Side-chain replacements in a nanobody against the small subunit of molybdopterin converting factor

The target, the small subunit of molybdopterin converting factor, has the sequence: MSVKVLIPTPLQKLTRDQAMLECHATSISELLDSLEEDCPGIKGRLCDESGQLRRFINFYVNNEDIRFLDGPQTPLQDGDEVSIIPAIAGG

The starting binder, a nanobody (VHH), has the sequence: QLQLVESGGGLVQAGGSLRLSCTASGSTDLMGWFRQGPGKEREFVASILVINGRTYYVDSVKGRFTISRDNAKNTLYLQMNSLKSEDTAVYYCAAVQDYEYGYSVHWGKGTRVTVSS

A model of the two together, with the target as the first chain:
Amino acid sequence: MSVKVLIPTPLQKLTRDQAMLECHATSISELLDSLEEDCPGIKGRLCDESGQLRRFINFYVNNEDIRFLDGPQTPLQDGDEVSIIPAIAGG
Amino acid sequence: QLQLVESGGGLVQAGGSLRLSCTASGSTDLMGWFRQGPGKEREFVASILVINGRTYYVDSVKGRFTISRDNAKNTLYLQMNSLKSEDTAVYYCAAVQDYEYGYSVHWGKGTRVTVSS
């Protein structure tokens, strides 16, 4: 499955300044491994020490937060768009 | 257990407006609206991230619906303008509570919106 991944500005130093990557994955969990292979160090910014997604990093699949889907096991389809959005207080 | 109570549904003519409300009994980290039309699967409508107010919408409602939240009242709103017959559905409030290890998803009982032509 080929998916587009939109990378937030704070992480783009790890993606060679690319705001968008094309990755192959069948789930969000698999996507994280694919991202780490391409851009070493990025999974540590997205996951805690136990490998769970960090609470203040939000993942969207086609504008739907994965917590309303299957979380890390959310399946990905060819052409899906995954957005990684840090939850920053708007104050 | 977190309780979500929706209100504001009803019958409205095409082109009209309605405002849905959902009051939560406790704190939430993510809130949203979903809808289920006759004979259809439940579909995402809109969501709002509580910490910073960031919003997302399904394309079919973008520009017509506005999601918002009153933090002091723990109340989620959906302003629905320029309503169409295809917006007819039961609208469900949904909320996520994040924990240190995982999260839980909670659903309201729904409020019916009927758009007549």

Residues are numbered sequentially along each chain, without an antibody numbering scheme. The site comprises a helical segment of the target bearing Arg67 and Phe68, the strand residues Asn58, Tyr60 and Ile85, and loop residues including Arg55, Asn63, Glu64, Asp65 and Ala87. Each variant alters the running best nanobody, initially the starting design, and is compared with it. All structures and effects on binding are computed rather than measured, and may be mistaken.

1. The first variant has aspartate in place of Leu30, tryptophan in place of Tyr56 and isoleucine in place of Val105. Leu30 lies against target Asp65, Arg67 and Phe68, Tyr56 against target Tyr60 and Asn63, and Val105 against target Phe68. The combination is predicted to impair binding. The model cannot place this nanobody reliably, and no single replacement can be blamed.

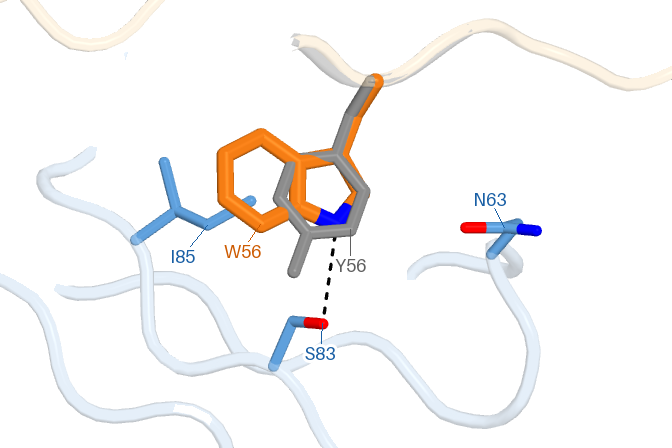
Tryptophan in place of Tyr56, with the binders superposed, shows the old side chain in gray, the new in orange and target Asn63, Ser83 and Ile85 in blue. The close-ups each come from a single predicted structure, whose polar contacts are dashed; the description keeps to bonds found in a majority of the models.

2. Asparagine in place of Leu30 and threonine in place of Tyr56 alter two of the same contact points, while methionine in place of Asn52 changes a residue that grazes target Ala87 and Ile88. This variant scores below the running best. Its binding geometry is uncertain, and the three effects cannot be separated.

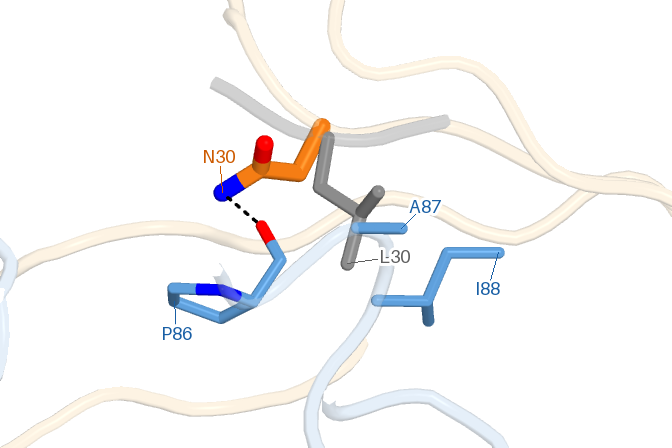
Asparagine in place of Leu30 is shown on superposed binders with target Pro86, Ala87 and Ile88.

3. Phenylalanine in place of Tyr56 removes the hydroxyl from the ring that meets target Tyr60 and Asn63. The replacement is predicted to be neutral and is not carried forward. The new ring keeps target Tyr60 and exchanges Asn63 for Ile85, suggesting that the hydroxyl brings little net benefit.

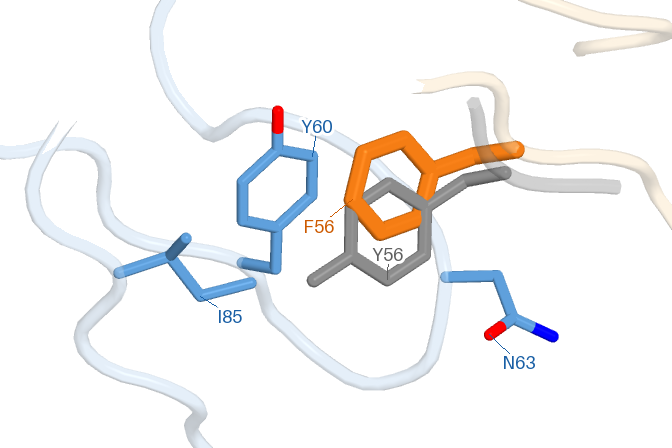
Phenylalanine in place of Tyr56 appears with target Tyr60, Asn63 and Ile85.

4. Phenylalanine in place of Ala95 enlarges a residue in marginal contact with target Phe68. By the model, the variant is less likely to bind. No dependable complex emerges, perhaps because the ring disturbs the nanobody's own packing.

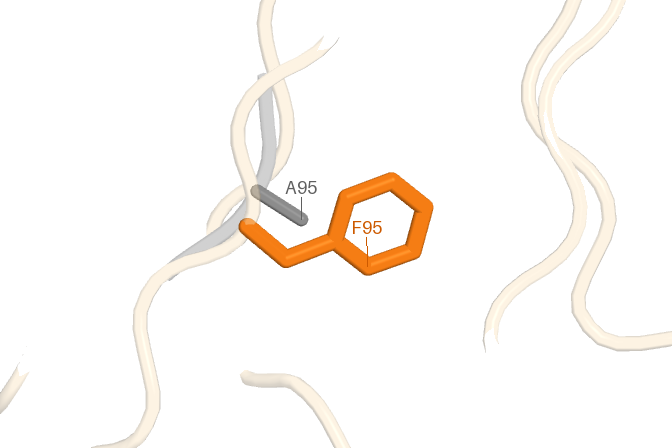
Phenylalanine in place of Ala95 is shown with no target residue near enough to draw.

5. Aspartate in place of Val96 puts a charge where valine rests against target Arg67 and Phe68. It is predicted to weaken binding. The new contacts are uncertain, but the cost of burying a carboxylate beside an aromatic ring may outweigh any attraction to the arginine.

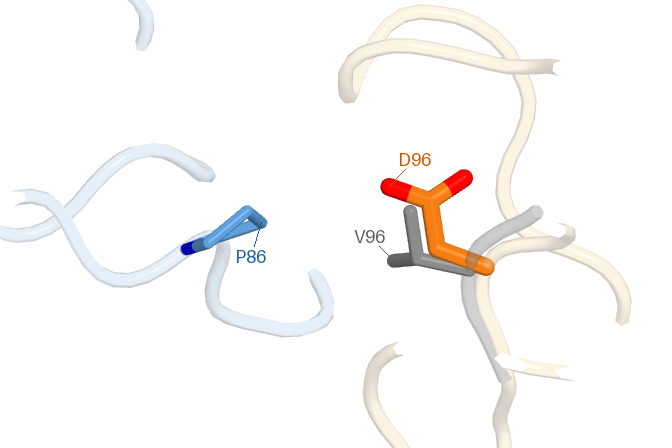
Aspartate in place of Val96 is shown on superposed binders with target Pro86.

6. Phenylalanine in place of Leu30 offers a larger hydrophobic group to target Asp65, Arg67 and Phe68, the leucine's partners. The replacement is predicted to be deleterious. The model finds no convincing arrangement, possibly because a rigid ring fits poorly in the leucine's space.

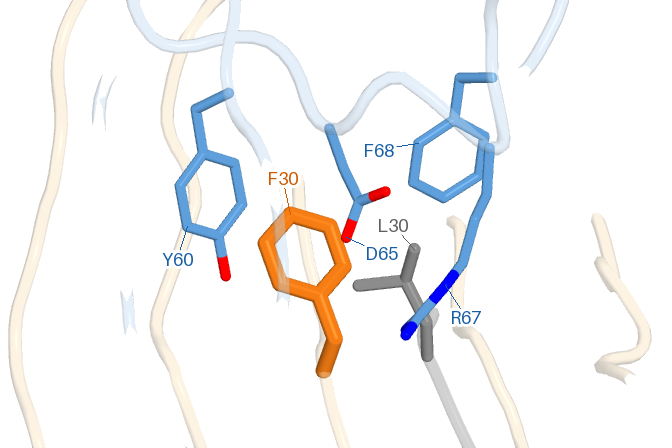
Phenylalanine in place of Leu30 appears with target Tyr60, Asp65, Arg67 and Phe68.

7. This variant combines leucine in place of Tyr56, valine in place of Ala95 and tyrosine in place of Asp98. Tyr56 contacts target Tyr60 and Asn63, Ala95 skims target Phe68, and Asp98 touches target Arg55 while forming a salt bridge with target Arg67. The set scores below the running best. Without a trustworthy structure, the cause remains open.

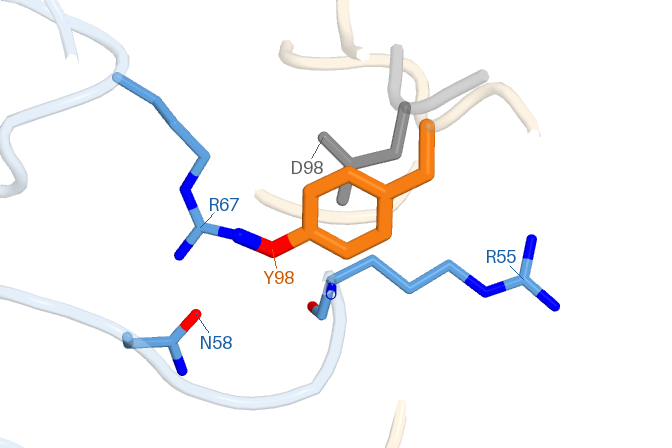
Tyrosine in place of Asp98 appears with target Arg55, Asn58 and Arg67.

8. Glutamine in place of Leu30 brings a polar amide to the contact with target Asp65, Arg67 and Phe68. It is predicted to impair binding, and the nanobody's placement becomes doubtful. Taken with variant 6, this suggests that the position needs both leucine's shape and its nonpolar character.

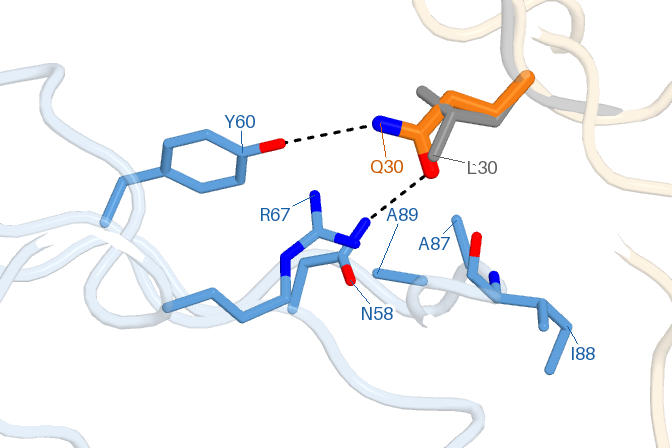
Glutamine in place of Leu30 is shown on superposed binders with target residues including Asn58, Tyr60, Arg67 and Ala87.

9. Asparagine in place of Tyr56 sets a small amide where the ring meets target Tyr60 and Asn63. The replacement is predicted to strengthen binding greatly, and the variant becomes the running best. Asn56 touches the same partners, so the contacts alone do not explain the gain. A compact polar group may let the surfaces settle together more easily than tyrosine or phenylalanine does.

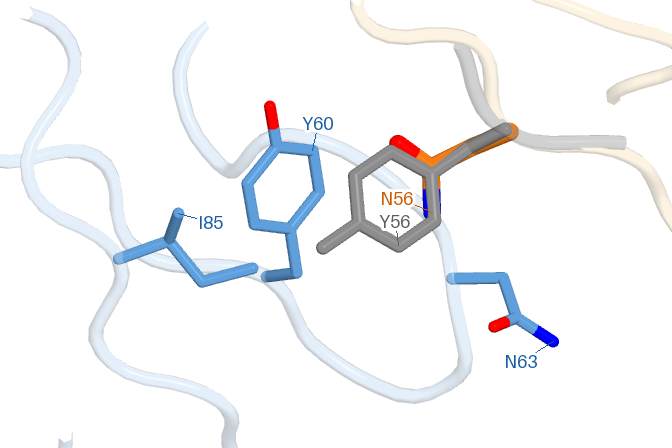
Asparagine in place of Tyr56 appears with target Tyr60, Asn63 and Ile85.

10. Lysine in place of Arg54 preserves the positive charge of a residue lying against target Ile85. The variant scores far below the running best. Lysine still reaches that isoleucine, leaving the loss unexplained by contacts, although the broad, flat guanidinium group of arginine may matter.

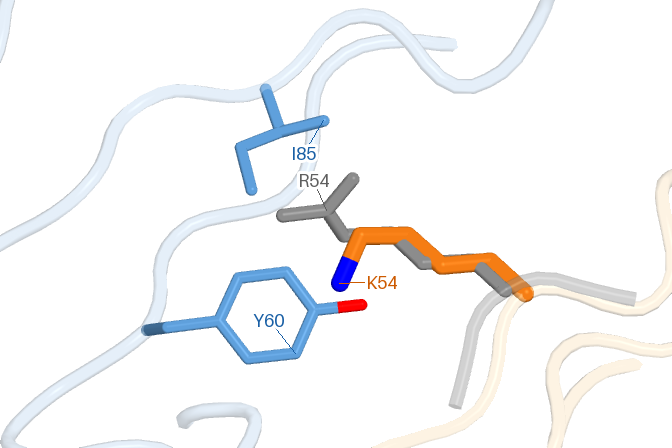
Lysine in place of Arg54 appears with target Tyr60 and Ile85.

11. One nanobody loop receives tyrosine in place of Asp98, serine in place of Tyr99 and histidine in place of Tyr101. In the running best, Asp98 forms a salt bridge with target Arg67, while Tyr99 and Tyr101 brush target Arg55 and Gln52, respectively. Together the replacements are predicted to improve binding, and all are carried forward. Tyr98 lies against target Arg55 and Arg67 and hydrogen-bonds to the latter, Ser99 has no consistent partner, and His101 still brushes target Gln52. Elsewhere, nanobody Ile51 gains contact with target Phe56, and nanobody Asn56 loses target Asn63. An aromatic ring suits arginine neighbors and may repay the lost salt bridge, but its contribution is not isolated.

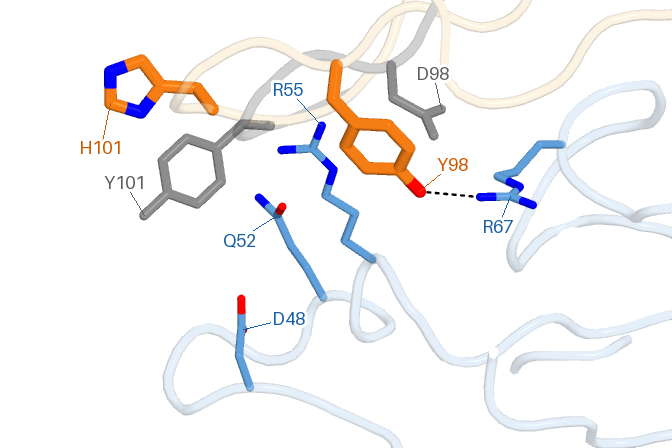
Tyrosine in place of Asp98 and histidine in place of Tyr101 appear with target Asp48, Gln52, Arg55 and Arg67.

12. Valine in place of Leu49 accompanies tyrosine in place of Asn56 and serine in place of His101. Leu49 contacts target Asn58, Asn56 contacts target Tyr60, and His101 just reaches target Gln52. By the model, this variant is far less likely to bind, and its orientation is unresolved. Variant 9 makes the restored tyrosine a plausible cause.

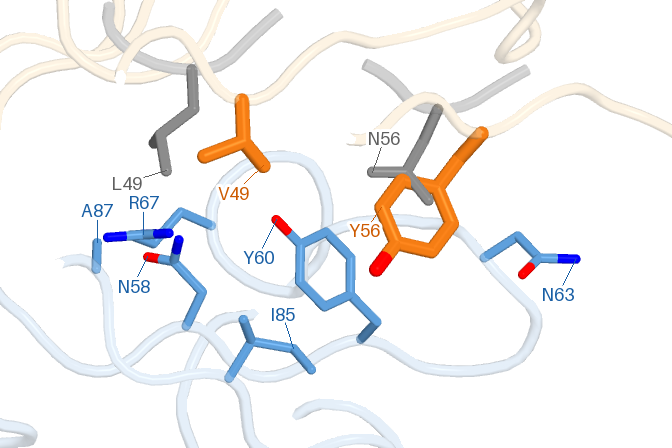
Tyrosine in place of Asn56 and valine in place of Leu49 appear with target residues including Asn58, Tyr60, Asn63 and Ile85.

13. Valine in place of Leu49, now alone, shortens the side chain that meets target Asn58. It is predicted to be beneficial and joins the running best. Val49 makes only glancing contact with target Asn58, Tyr60 and Ala87, so the gain may reflect relief of crowding. A favorable replacement can thus be hidden within an unfavorable combination.

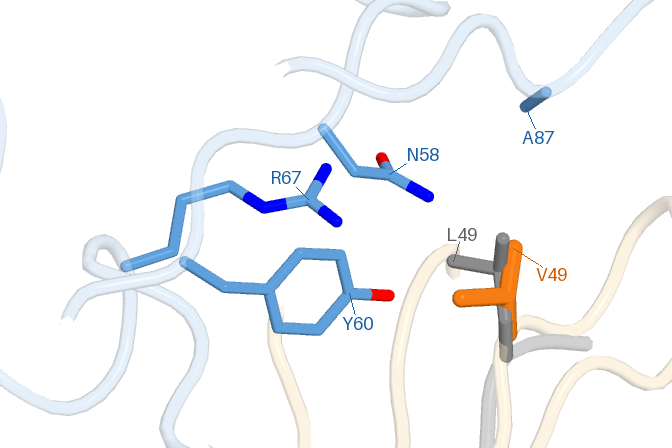
Valine in place of Leu49 appears with target Asn58, Tyr60, Arg67 and Ala87.

14. Aspartate in place of Ala94 adds a carboxylate to a side chain touching target Phe68. Predicted binding weakens sharply. The complex is poorly defined, plausibly because the space around that ring accepts neither the charge nor the extra bulk.

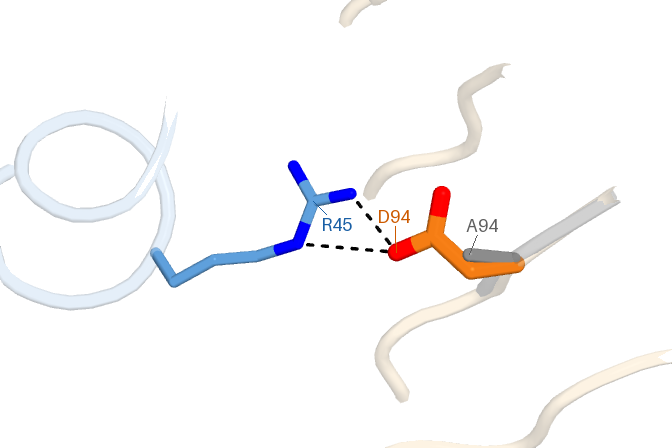
Aspartate in place of Ala94 is shown on superposed binders with target Arg45.

15. Tyrosine in place of Asn56, on its own, restores the starting residue at the contact with target Tyr60. It is predicted to be strongly deleterious. Tyrosine keeps that contact and adds target Asn63, so touching more residues need not help. The result agrees with variant 9 and could account for variant 12.

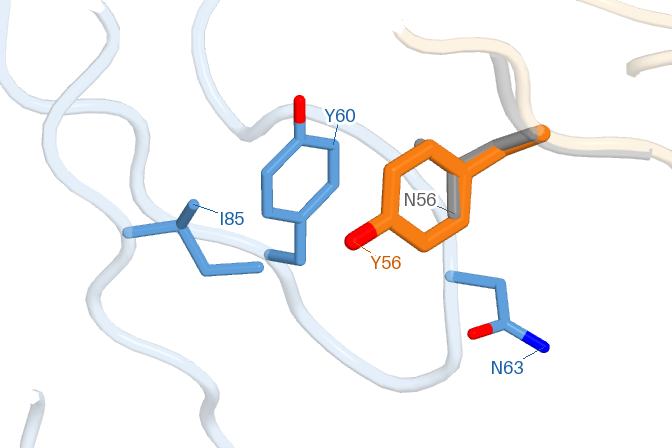
Tyrosine in place of Asn56 appears with target Tyr60, Asn63 and Ile85.

16. Methionine in place of Val96 lengthens the nonpolar side chain against target Arg67 and Phe68. The variant scores far below the running best and has no reliable modelled placement. Since aspartate is also disfavored here, the position probably needs valine's compact, branched shape as well as its hydrophobicity.

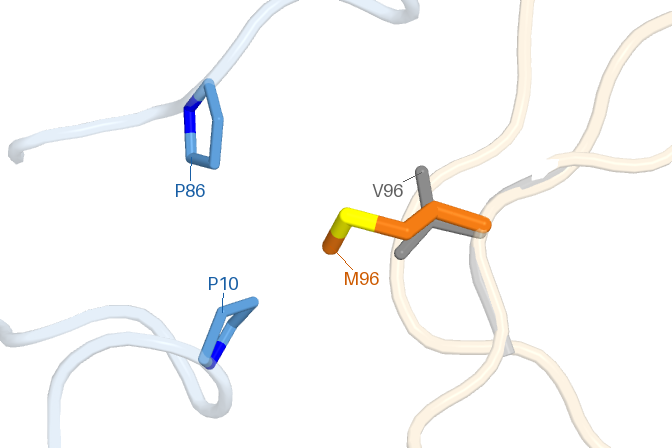
Methionine in place of Val96 is shown on superposed binders with target Pro10 and Pro86.

17. Histidine in place of Gly32 introduces a ring where glycine makes faint contact with target Phe68. The replacement is predicted to impair binding severely. New contacts cannot be assigned with confidence, but the absence of a side chain may be what leaves room for the target's phenylalanine.

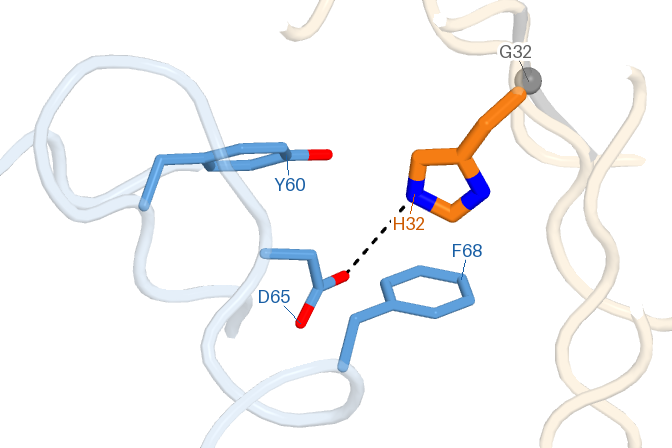
Histidine in place of Gly32 is shown on superposed binders with target Tyr60, Asp65 and Phe68.

The best design overall is variant 13, which carries Val49, Asn56, Tyr98, Ser99 and His101. It scores far above the start and has a confidently predicted interface. Its sequence is: QLQLVESGGGLVQAGGSLRLSCTASGSTDLMGWFRQGPGKEREFVASIVVINGRTNYVDSVKGRFTISRDNAKNTLYLQMNSLKSEDTAVYYCAAVQYSEHGYSVHWGKGTRVTVSS

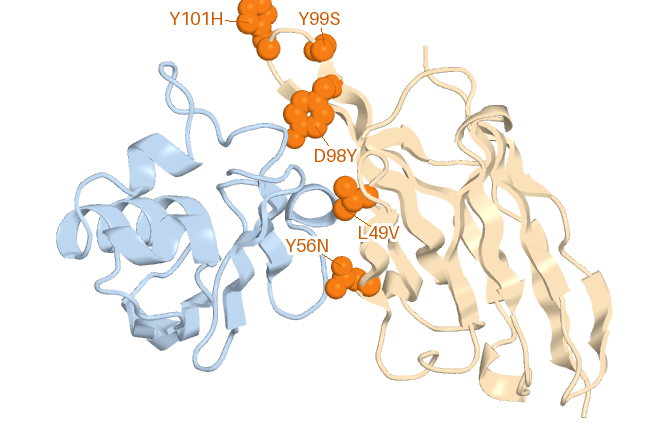
The whole final complex is shown with the target pale blue, the nanobody pale orange and the side chains that differ from the start as orange spheres.

The predictions favor a close, nonpolar enclosure of target Phe68 by nanobody Leu30, Phe34, Ala94, Val96 and Val105, with Gly32 and Ala95 kept small. Target Arg67 is met by nanobody Leu30, Val96, Tyr103 and the hydrogen-bonding Tyr98, which is favored in combination with Ser99 and His101. Nanobody Asp29 forms a salt bridge with target Arg55. In further contacts, nanobody Phe44 meets target Glu64, nanobody Ile51 meets target Phe56 and Ile88, and nanobody Asn52 hydrogen-bonds to the backbone of target Ala87.

Along the target's strands, the model prefers a small amide at nanobody position 56 against target Tyr60, arginine over lysine at 54 against target Ile85, and valine over leucine at 49. It disfavors an aromatic ring at 56 and added bulk, polarity or negative charge around target Phe68.